# Mutating a nanobody against a response regulatory domain-containing protein

The target is a response regulatory domain-containing protein, possibly just one domain of it: MTATILLIDDNAVQVATRQAILRRAGYYAIAVLNPKQALDQFQGSGFAAPIDLVITDHIMPGMNGSEFVSQLRQTQPLLPVLVISGLEEAEDEYTGLNVLFRLKPLPPDNLLASVDSLVAHPA

The starting binder is a 117-residue nanobody: EVQLVESGGGLVQPGGSLTLSCAASGFTISNYALAWYRQAPGKKRELVAFISIGGAAFYMDSVKGRFTISRDNAKNSVYLQMNSLRAEDTAVYYCAARALNSRGISWGQGTLVTVSS

Predicted complex (target, then binder):
Amino acid sequence: MTATILLIDDNAVQVATRQAILRRAGYYAIAVLNPKQALDQFQGSGFAAPIDLVITDHIMPGMNGSEFVSQLRQTQPLLPVLVISGLEEAEDEYTGLNVLFRLKPLPPDNLLASVDSLVAHPA
Amino acid sequence: EVQLVESGGGLVQPGGSLTLSCAASGFTISNYALAWYRQAPGKKRELVAFISIGGAAFYMDSVKGRFTISRDNAKNSVYLQMNSLRAEDTAVYYCAARALNSRGISWGQGTLVTVSS
Repeated sequence: MTATILLIDDNAVQVATRQAILRRAGYYAIAVLNPKQALDQFQGSGFAAPIDLVITDHIMPGMNGSEFVSQLRQTQPLLPVLVISGLEEAEDEYTGLNVLFRLKPLPPDNLLASVDSLVAHPA
Repeated sequence: EVQLVESGGGLVQPGGSLTLSCAASGFTISNYALAWYRQAPGKKRELVAFISIGGAAFYMDSVKGRFTISRDNAKNSVYLQMNSLRAEDTAVYYCAARALNSRGISWGQGTLVTVSS
């Protein structure tokens, strides 16, 4: 079984880079540039496949990562979340939201190790 | 017939310890995230502890340092070690599981923990 990962990041270059890293490692990876659209898909018609892990940036226009995760947890309490942030102090915003928090820069091996701790490496 | 069966609940004095067990049958837990929830009388069911497929553990603030979630894939079981129990920990405790590639959660029937002097 292969995990499906949702990447949420308004930075198209950063998301494409992470998507390539995850796909090379054997994961399915879907990218969304707008956290509100991602929430609408969770609440509405859904994604084409079930989401097994969310990787979100913290600073995004309109809705930051902590606002996104807070709303996500209303319906997805067991969905693993990895937050990648340039701001160490942002971790406090995720108290009680059950996320794994990592600082930028996050090299490919560290990204993959974090993902593996949440969904296990593809067999 | 996916089943989750909790055990280990009972009456314990404040400051005491209990270990809850949850045995899974009809599936193997290796591709499941696992959790313990609890529900006190008249309260909403709340997440107590969660362990990811890869083994990362998460806890509600009020139980951090007192409770430990663990999984044993070989025994097809998840555990909650509860130490330094308090009256507010009194609740029915439920085991929950979420499969890889699934949108739903499977629930156990619950085991009662009563913390009372």

All structures and binding effects here are computed rather than measured, so read them as predictions. Numbering is sequential along each chain, with no antibody scheme applied.

## The site

In the starting model, the binder's CDR2 meets the end of a target helix at S117, L118 and V119, hydrogen-bonding to its backbone. Binder F58 rests against target N98, V99 and L118. Target L78, in a loop, is surrounded by binder A35, L47, F50, R98 and I105.

CDR3 covers the target's N-terminus and the loop from F47 to D52. Binder L100 lies against target M1, A3 and D52, while binder R98, N101 and R103 supply hydrogen bonds. Each design below is made from and compared with the best so far, which I'll call the working design.

## S52F and L100M

Together, S52F and L100M give a predicted poorer binder than the start. In CDR2, S52 hydrogen-bonds to the backbone of target S117 and contacts L118. In CDR3, L100 fits against target M1, A3 and D52.

The double mutant has no reliable modelled pose. Phenylalanine removes a hydroxyl and adds bulk, and methionine trades a branched side chain for a more flexible one. Either could be responsible, and neither is kept.

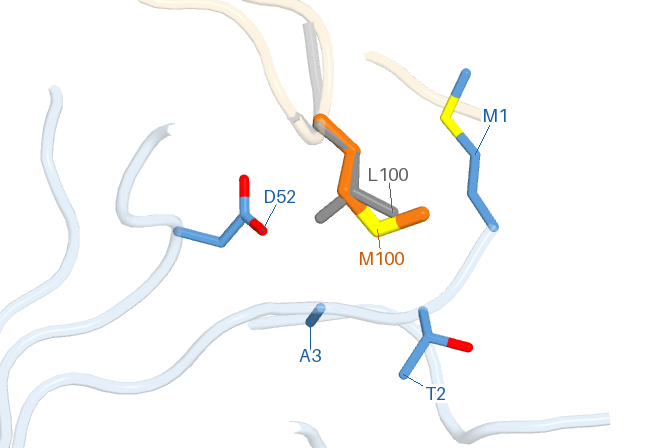
L100M beside target M1, T2, A3 and D52, with the old side chain in gray, the new one in orange and target residues in blue. In every panel, a dashed line is a polar contact in that particular model; some don't hold up in repeat predictions, and the text doesn't count them.

## A99R

In the A99R variant, predicted binding is stronger than in the working design. This CDR3 alanine only grazes target D52, whereas arginine lies against target M1. Binder N101 loses its own contact with M1.

Arginine's long aliphatic stem can cover a methionine, so extra reach is a plausible explanation. No salt bridge appears for R99, despite the aspartate nearby. A99R is carried forward.

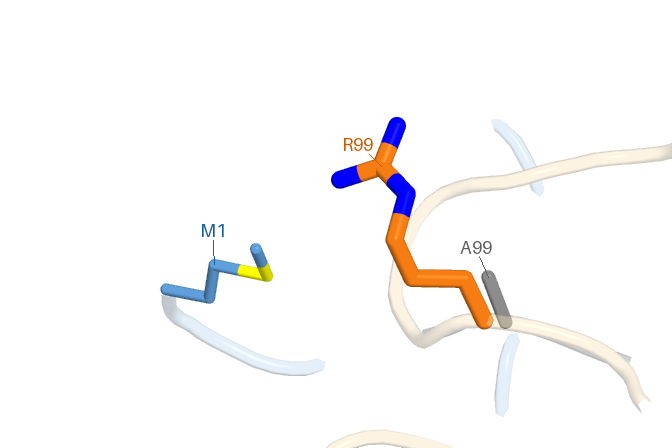
A99R with target M1.

## L100F

Binding-wise, L100F is predicted to be severely impaired. Leucine occupies the CDR3 spot against target M1, A3 and D52, and with phenylalanine the binder can't be placed with confidence. Both side chains are hydrophobic, which suggests that shape matters: a rigid ring may not fit where leucine does. L100 stays.

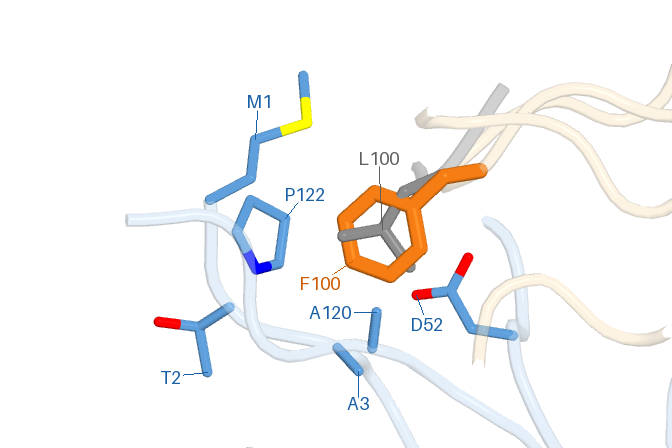
L100F among target M1, T2, A3, D52, A120 and P122.

## S30I

For S30I, predicted binding shows no real movement. Neither serine nor isoleucine at this CDR1 position keeps up a contact with the target, so the added hydrophobic surface presumably has nothing to bury against. The mutation isn't kept.

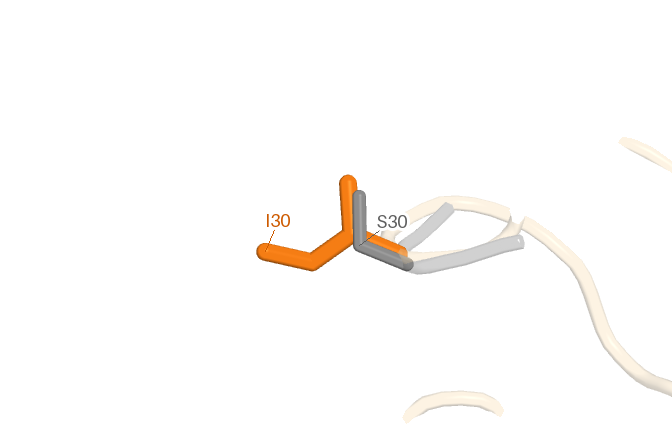
S30I, with no target residue near enough to draw.

## S52T

S52T yields what is expected to be a better binder than the working design. Threonine preserves serine's hydrogen bond to the target S117 backbone and its contact with L118. It adds a hydrogen bond to the L118 backbone and a contact with target P80. Meanwhile, binder F50 shifts from target P80 to N98.

The likely benefit is that threonine retains the hydroxyl, which suits exposed backbone at a helix end, while its extra methyl fills a little space. S52T joins A99R in the working design.

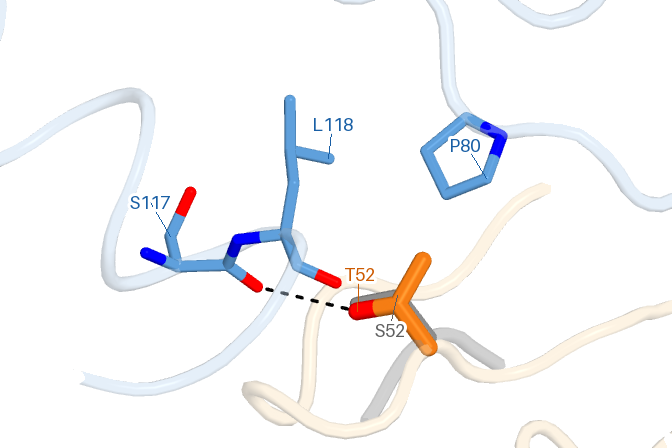
S52T with target P80, S117 and L118.

## T28S

With T28S, modelled binding is about as strong as in the working design. This CDR1 position has no lasting contact with the target before or after, so removing a methyl has little to affect. T28 is retained.

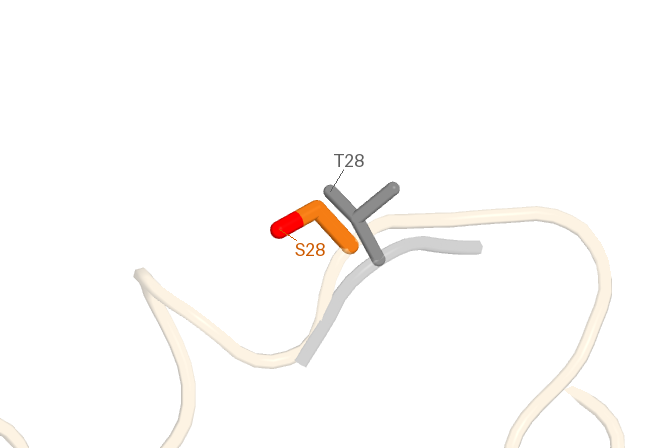
T28S, with no target residue within drawing range.

## G54D

Predicted binding of the G54D variant is badly impaired. In CDR2, G54 skims the target stretch from D116 to A120, and the aspartate variant has no dependable pose.

Having no side chain, glycine can approach a helix very closely. Aspartate may crowd that approach, and its charge could be unwelcome near target D116 and the carbonyls at the helix end. Glycine stays.

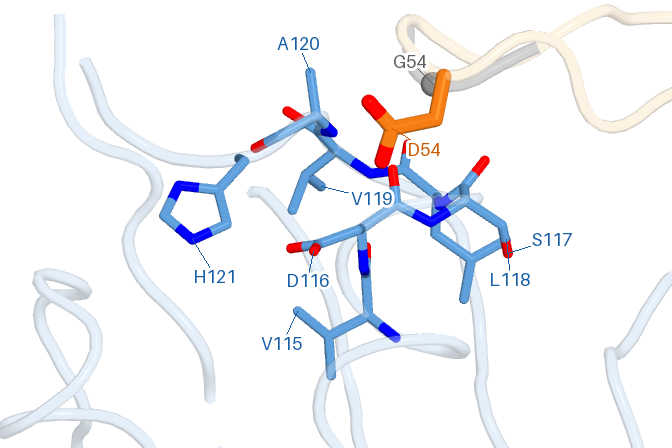
G54D laid onto the earlier design's pose, alongside target V115 through H121.

## R103W

R103W moves predicted binding downward. The CDR3 arginine rests on target P50, and tryptophan covers both A49 and P50. Elsewhere, binder R98 gains a salt bridge with target D52 and loses contact with L78.

These contacts don't clearly explain the decline, though a flexible, polar side chain may suit this loop better than a large ring. R103 is kept.

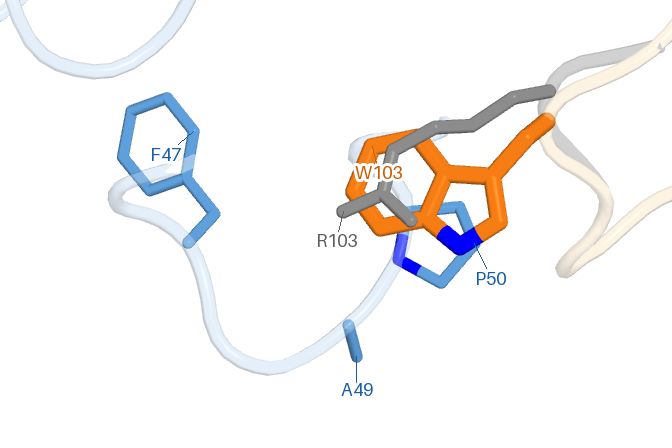
R103W with target F47, A49 and P50.

## G104L

G104L makes for a much poorer predicted binder than the working design. This CDR3 glycine has no consistent target contact, and the leucine variant gives no trustworthy pose to inspect. Glycine allows backbone angles that leucine disfavors, so the mutation may distort the loop that presents binder R103 and I105. It is dropped.

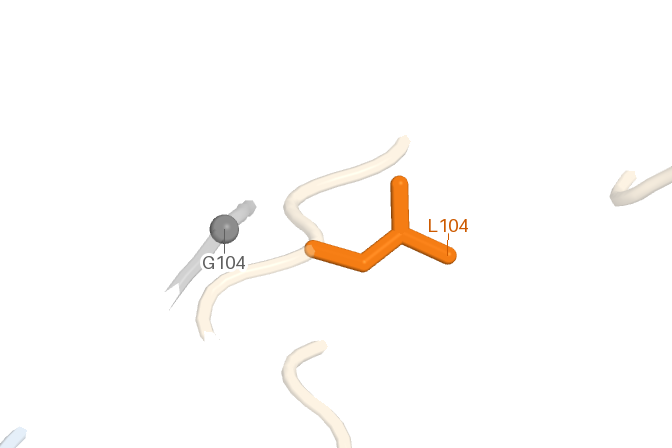
G104L, with no target residue close enough to show.

## S102M

In the S102M variant, the hold on the target is computed to be weaker. Serine at this CDR3 position just brushes target P50, and methionine does no more, so the contacts offer no explanation. One possibility is that the larger hydrophobic side chain is left facing solvent. S102 remains.

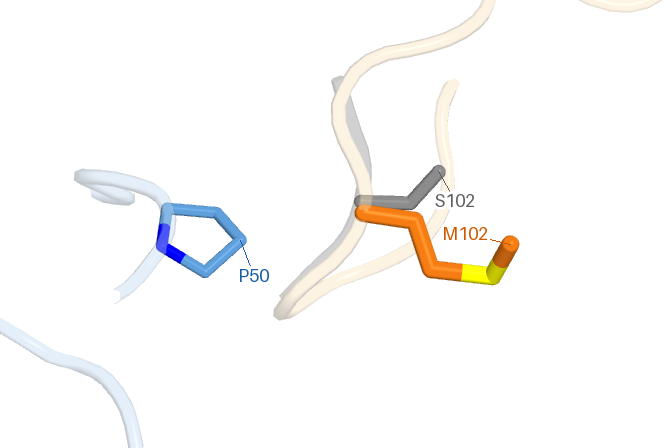
S102M near target P50.

## G55Q

As for predicted binding, G55Q leaves it essentially unchanged. Glycine and glutamine both make only marginal contact with target S117. This CDR2 position seems to have room for a side chain without gaining anything from this one, and the working design keeps G55.

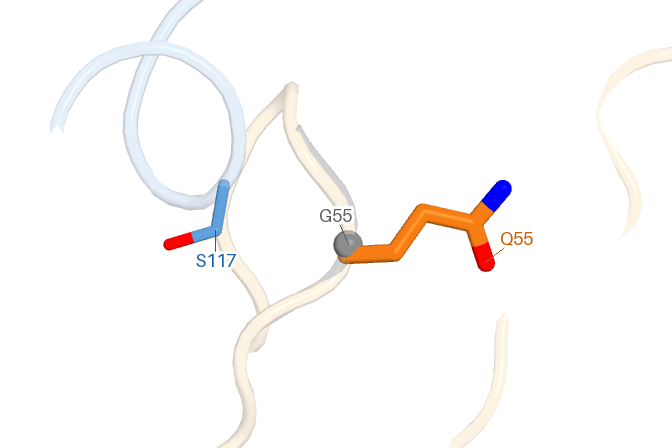
G55Q near target S117.

## A33V and A56R

With A33V and A56R together, the predicted direction is upward. In CDR1, A33 has no regular target contact, and valine just reaches target L78. In CDR2, A56 makes a backbone-to-backbone hydrogen bond with target S117. Arginine also hydrogen-bonds to S117 and extends along the target's L100 and L118, although this brings it near the like charge of target R102.

Elsewhere, binder N101 regains target M1, and binder R98 exchanges its L78 contact for a salt bridge with target D52. That exchange also occurs with R103W, so it doesn't guarantee a gain. The new R56 contacts are a tempting explanation, but neither mutation is tested alone, so the credit belongs to the pair. Both are carried forward.

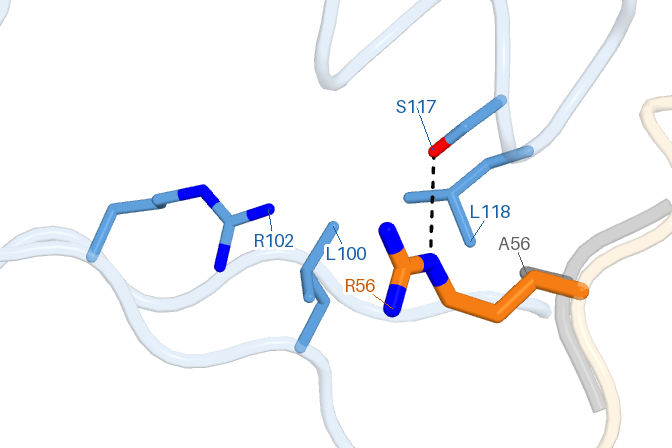
A56R with target L100, R102, S117 and L118.

## F58S

F58S is expected to be a far poorer binder than the working design. The CDR2 phenylalanine spans target N98, V99 and L118, touching both a loop and the helix. With serine, no convincing pose emerges. A small polar side chain probably can't replace the broad surface that the ring buries, and F58 stays.

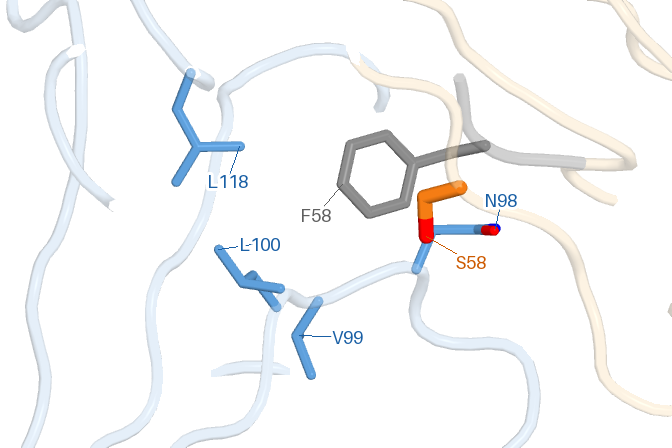
F58S with target N98, V99, L100 and L118.

## G54F

With G54F, modelled binding is much weaker. Glycine's light touch along target D116 to V119 becomes a firmer contact between phenylalanine and S117. However, binder T52 loses target P80, binder I53 loses V119, and binder R56 loses L118. The ring appears to wedge CDR2 away from the surface, and the mutation is discarded.

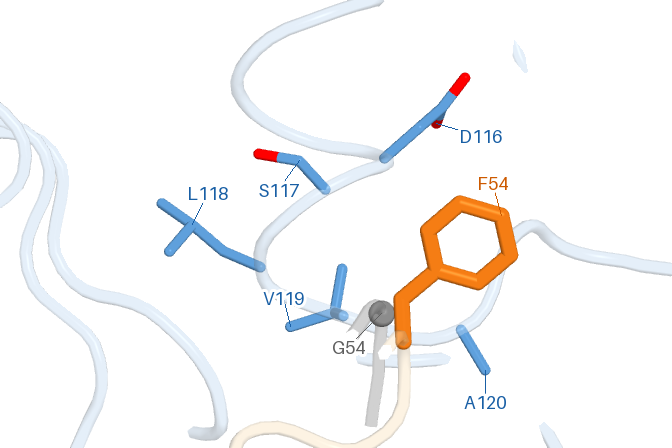
G54F alongside target D116 through A120.

## G54L

Binding-wise, G54L is also predicted to be heavily impaired. Where glycine only skims the helix, leucine presses against target V119 and A120, and binder R98 recovers target L78. Yet binder T52, I53 and R56 lose the same contacts as with G54F.

Charged, aromatic and aliphatic replacements all fare badly here, which points to limited space or a need for glycine's backbone geometry more than to charge. G54 is retained.

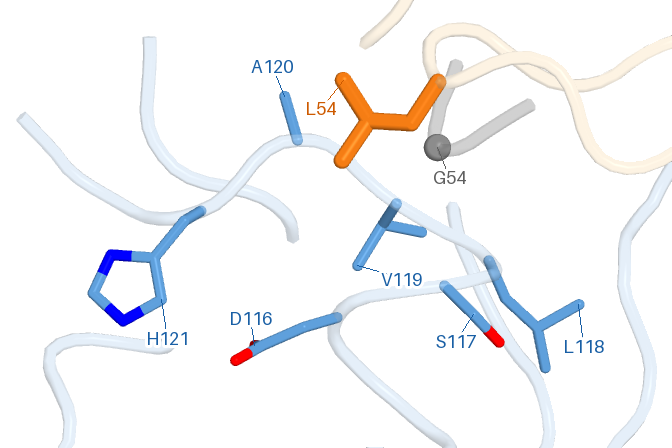
G54L alongside target D116 through H121.

## S102L

For S102L, the computed effect on binding is downward. Leucine, like serine, scarcely meets target P50. Binder R98 swaps its D52 salt bridge for contact with target L78, and binder N101 loses target M1.

Taken with S102M, this suggests that larger hydrophobic residues gain nothing here and may unsettle CDR3. Serine is kept.

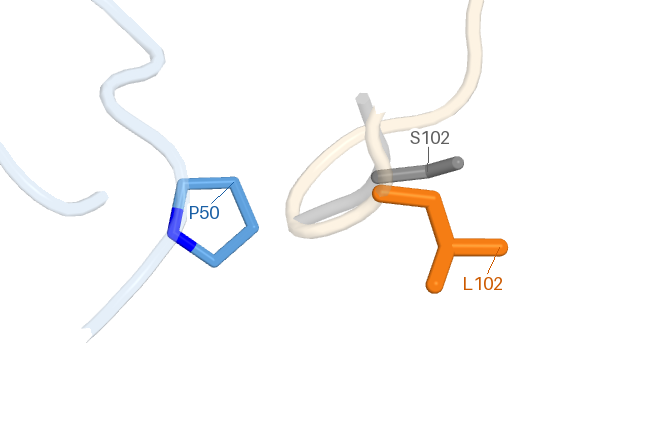
S102L near target P50.

## The final design

The best design overall carries A33V, S52T, A56R and A99R: EVQLVESGGGLVQPGGSLTLSCAASGFTISNYVLAWYRQAPGKKRELVAFITIGGRAFYMDSVKGRFTISRDNAKNSVYLQMNSLRAEDTAVYYCAARRLNSRGISWGQGTLVTVSS

It is predicted to bind far better than the start, and its interface is modelled with confidence.

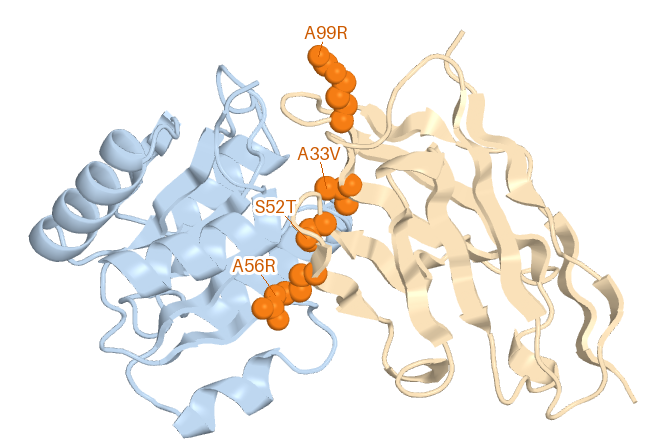
The whole final complex, with the target in pale blue, the binder in pale orange and the side chains that differ from the start as orange spheres.

## What this target wants from a binder

At the target's helix end, the predictions favor a close-fitting CDR2. That means threonine at binder position 52 to hydrogen-bond with the backbone, glycine at 54, and a broad hydrophobic side chain such as phenylalanine at 58. Binder I53 covers target V119 and A120. V33 and R56 are favored as a pair, with the arginine reaching the target's L100 and L118.

Target L78 sits among binder A35, Y37, L47, F50 and I105. These positions go untested, but the model suggests preserving their largely hydrophobic surface.

In CDR3, the predictions favor a long arginine at 99 against target M1, leucine at 100, a small polar serine at 102, arginine at 103 and glycine at 104. Binder R98 and N101, also untested, provide the polar contacts to target D52.

The models offer little reason to pursue T28S, S30I or G55Q. They argue against replacing the binder's glycines at 54 and 104, putting aromatic rings at 100 or 103, adding hydrophobic bulk at 102, or cutting F58 down to a small polar residue.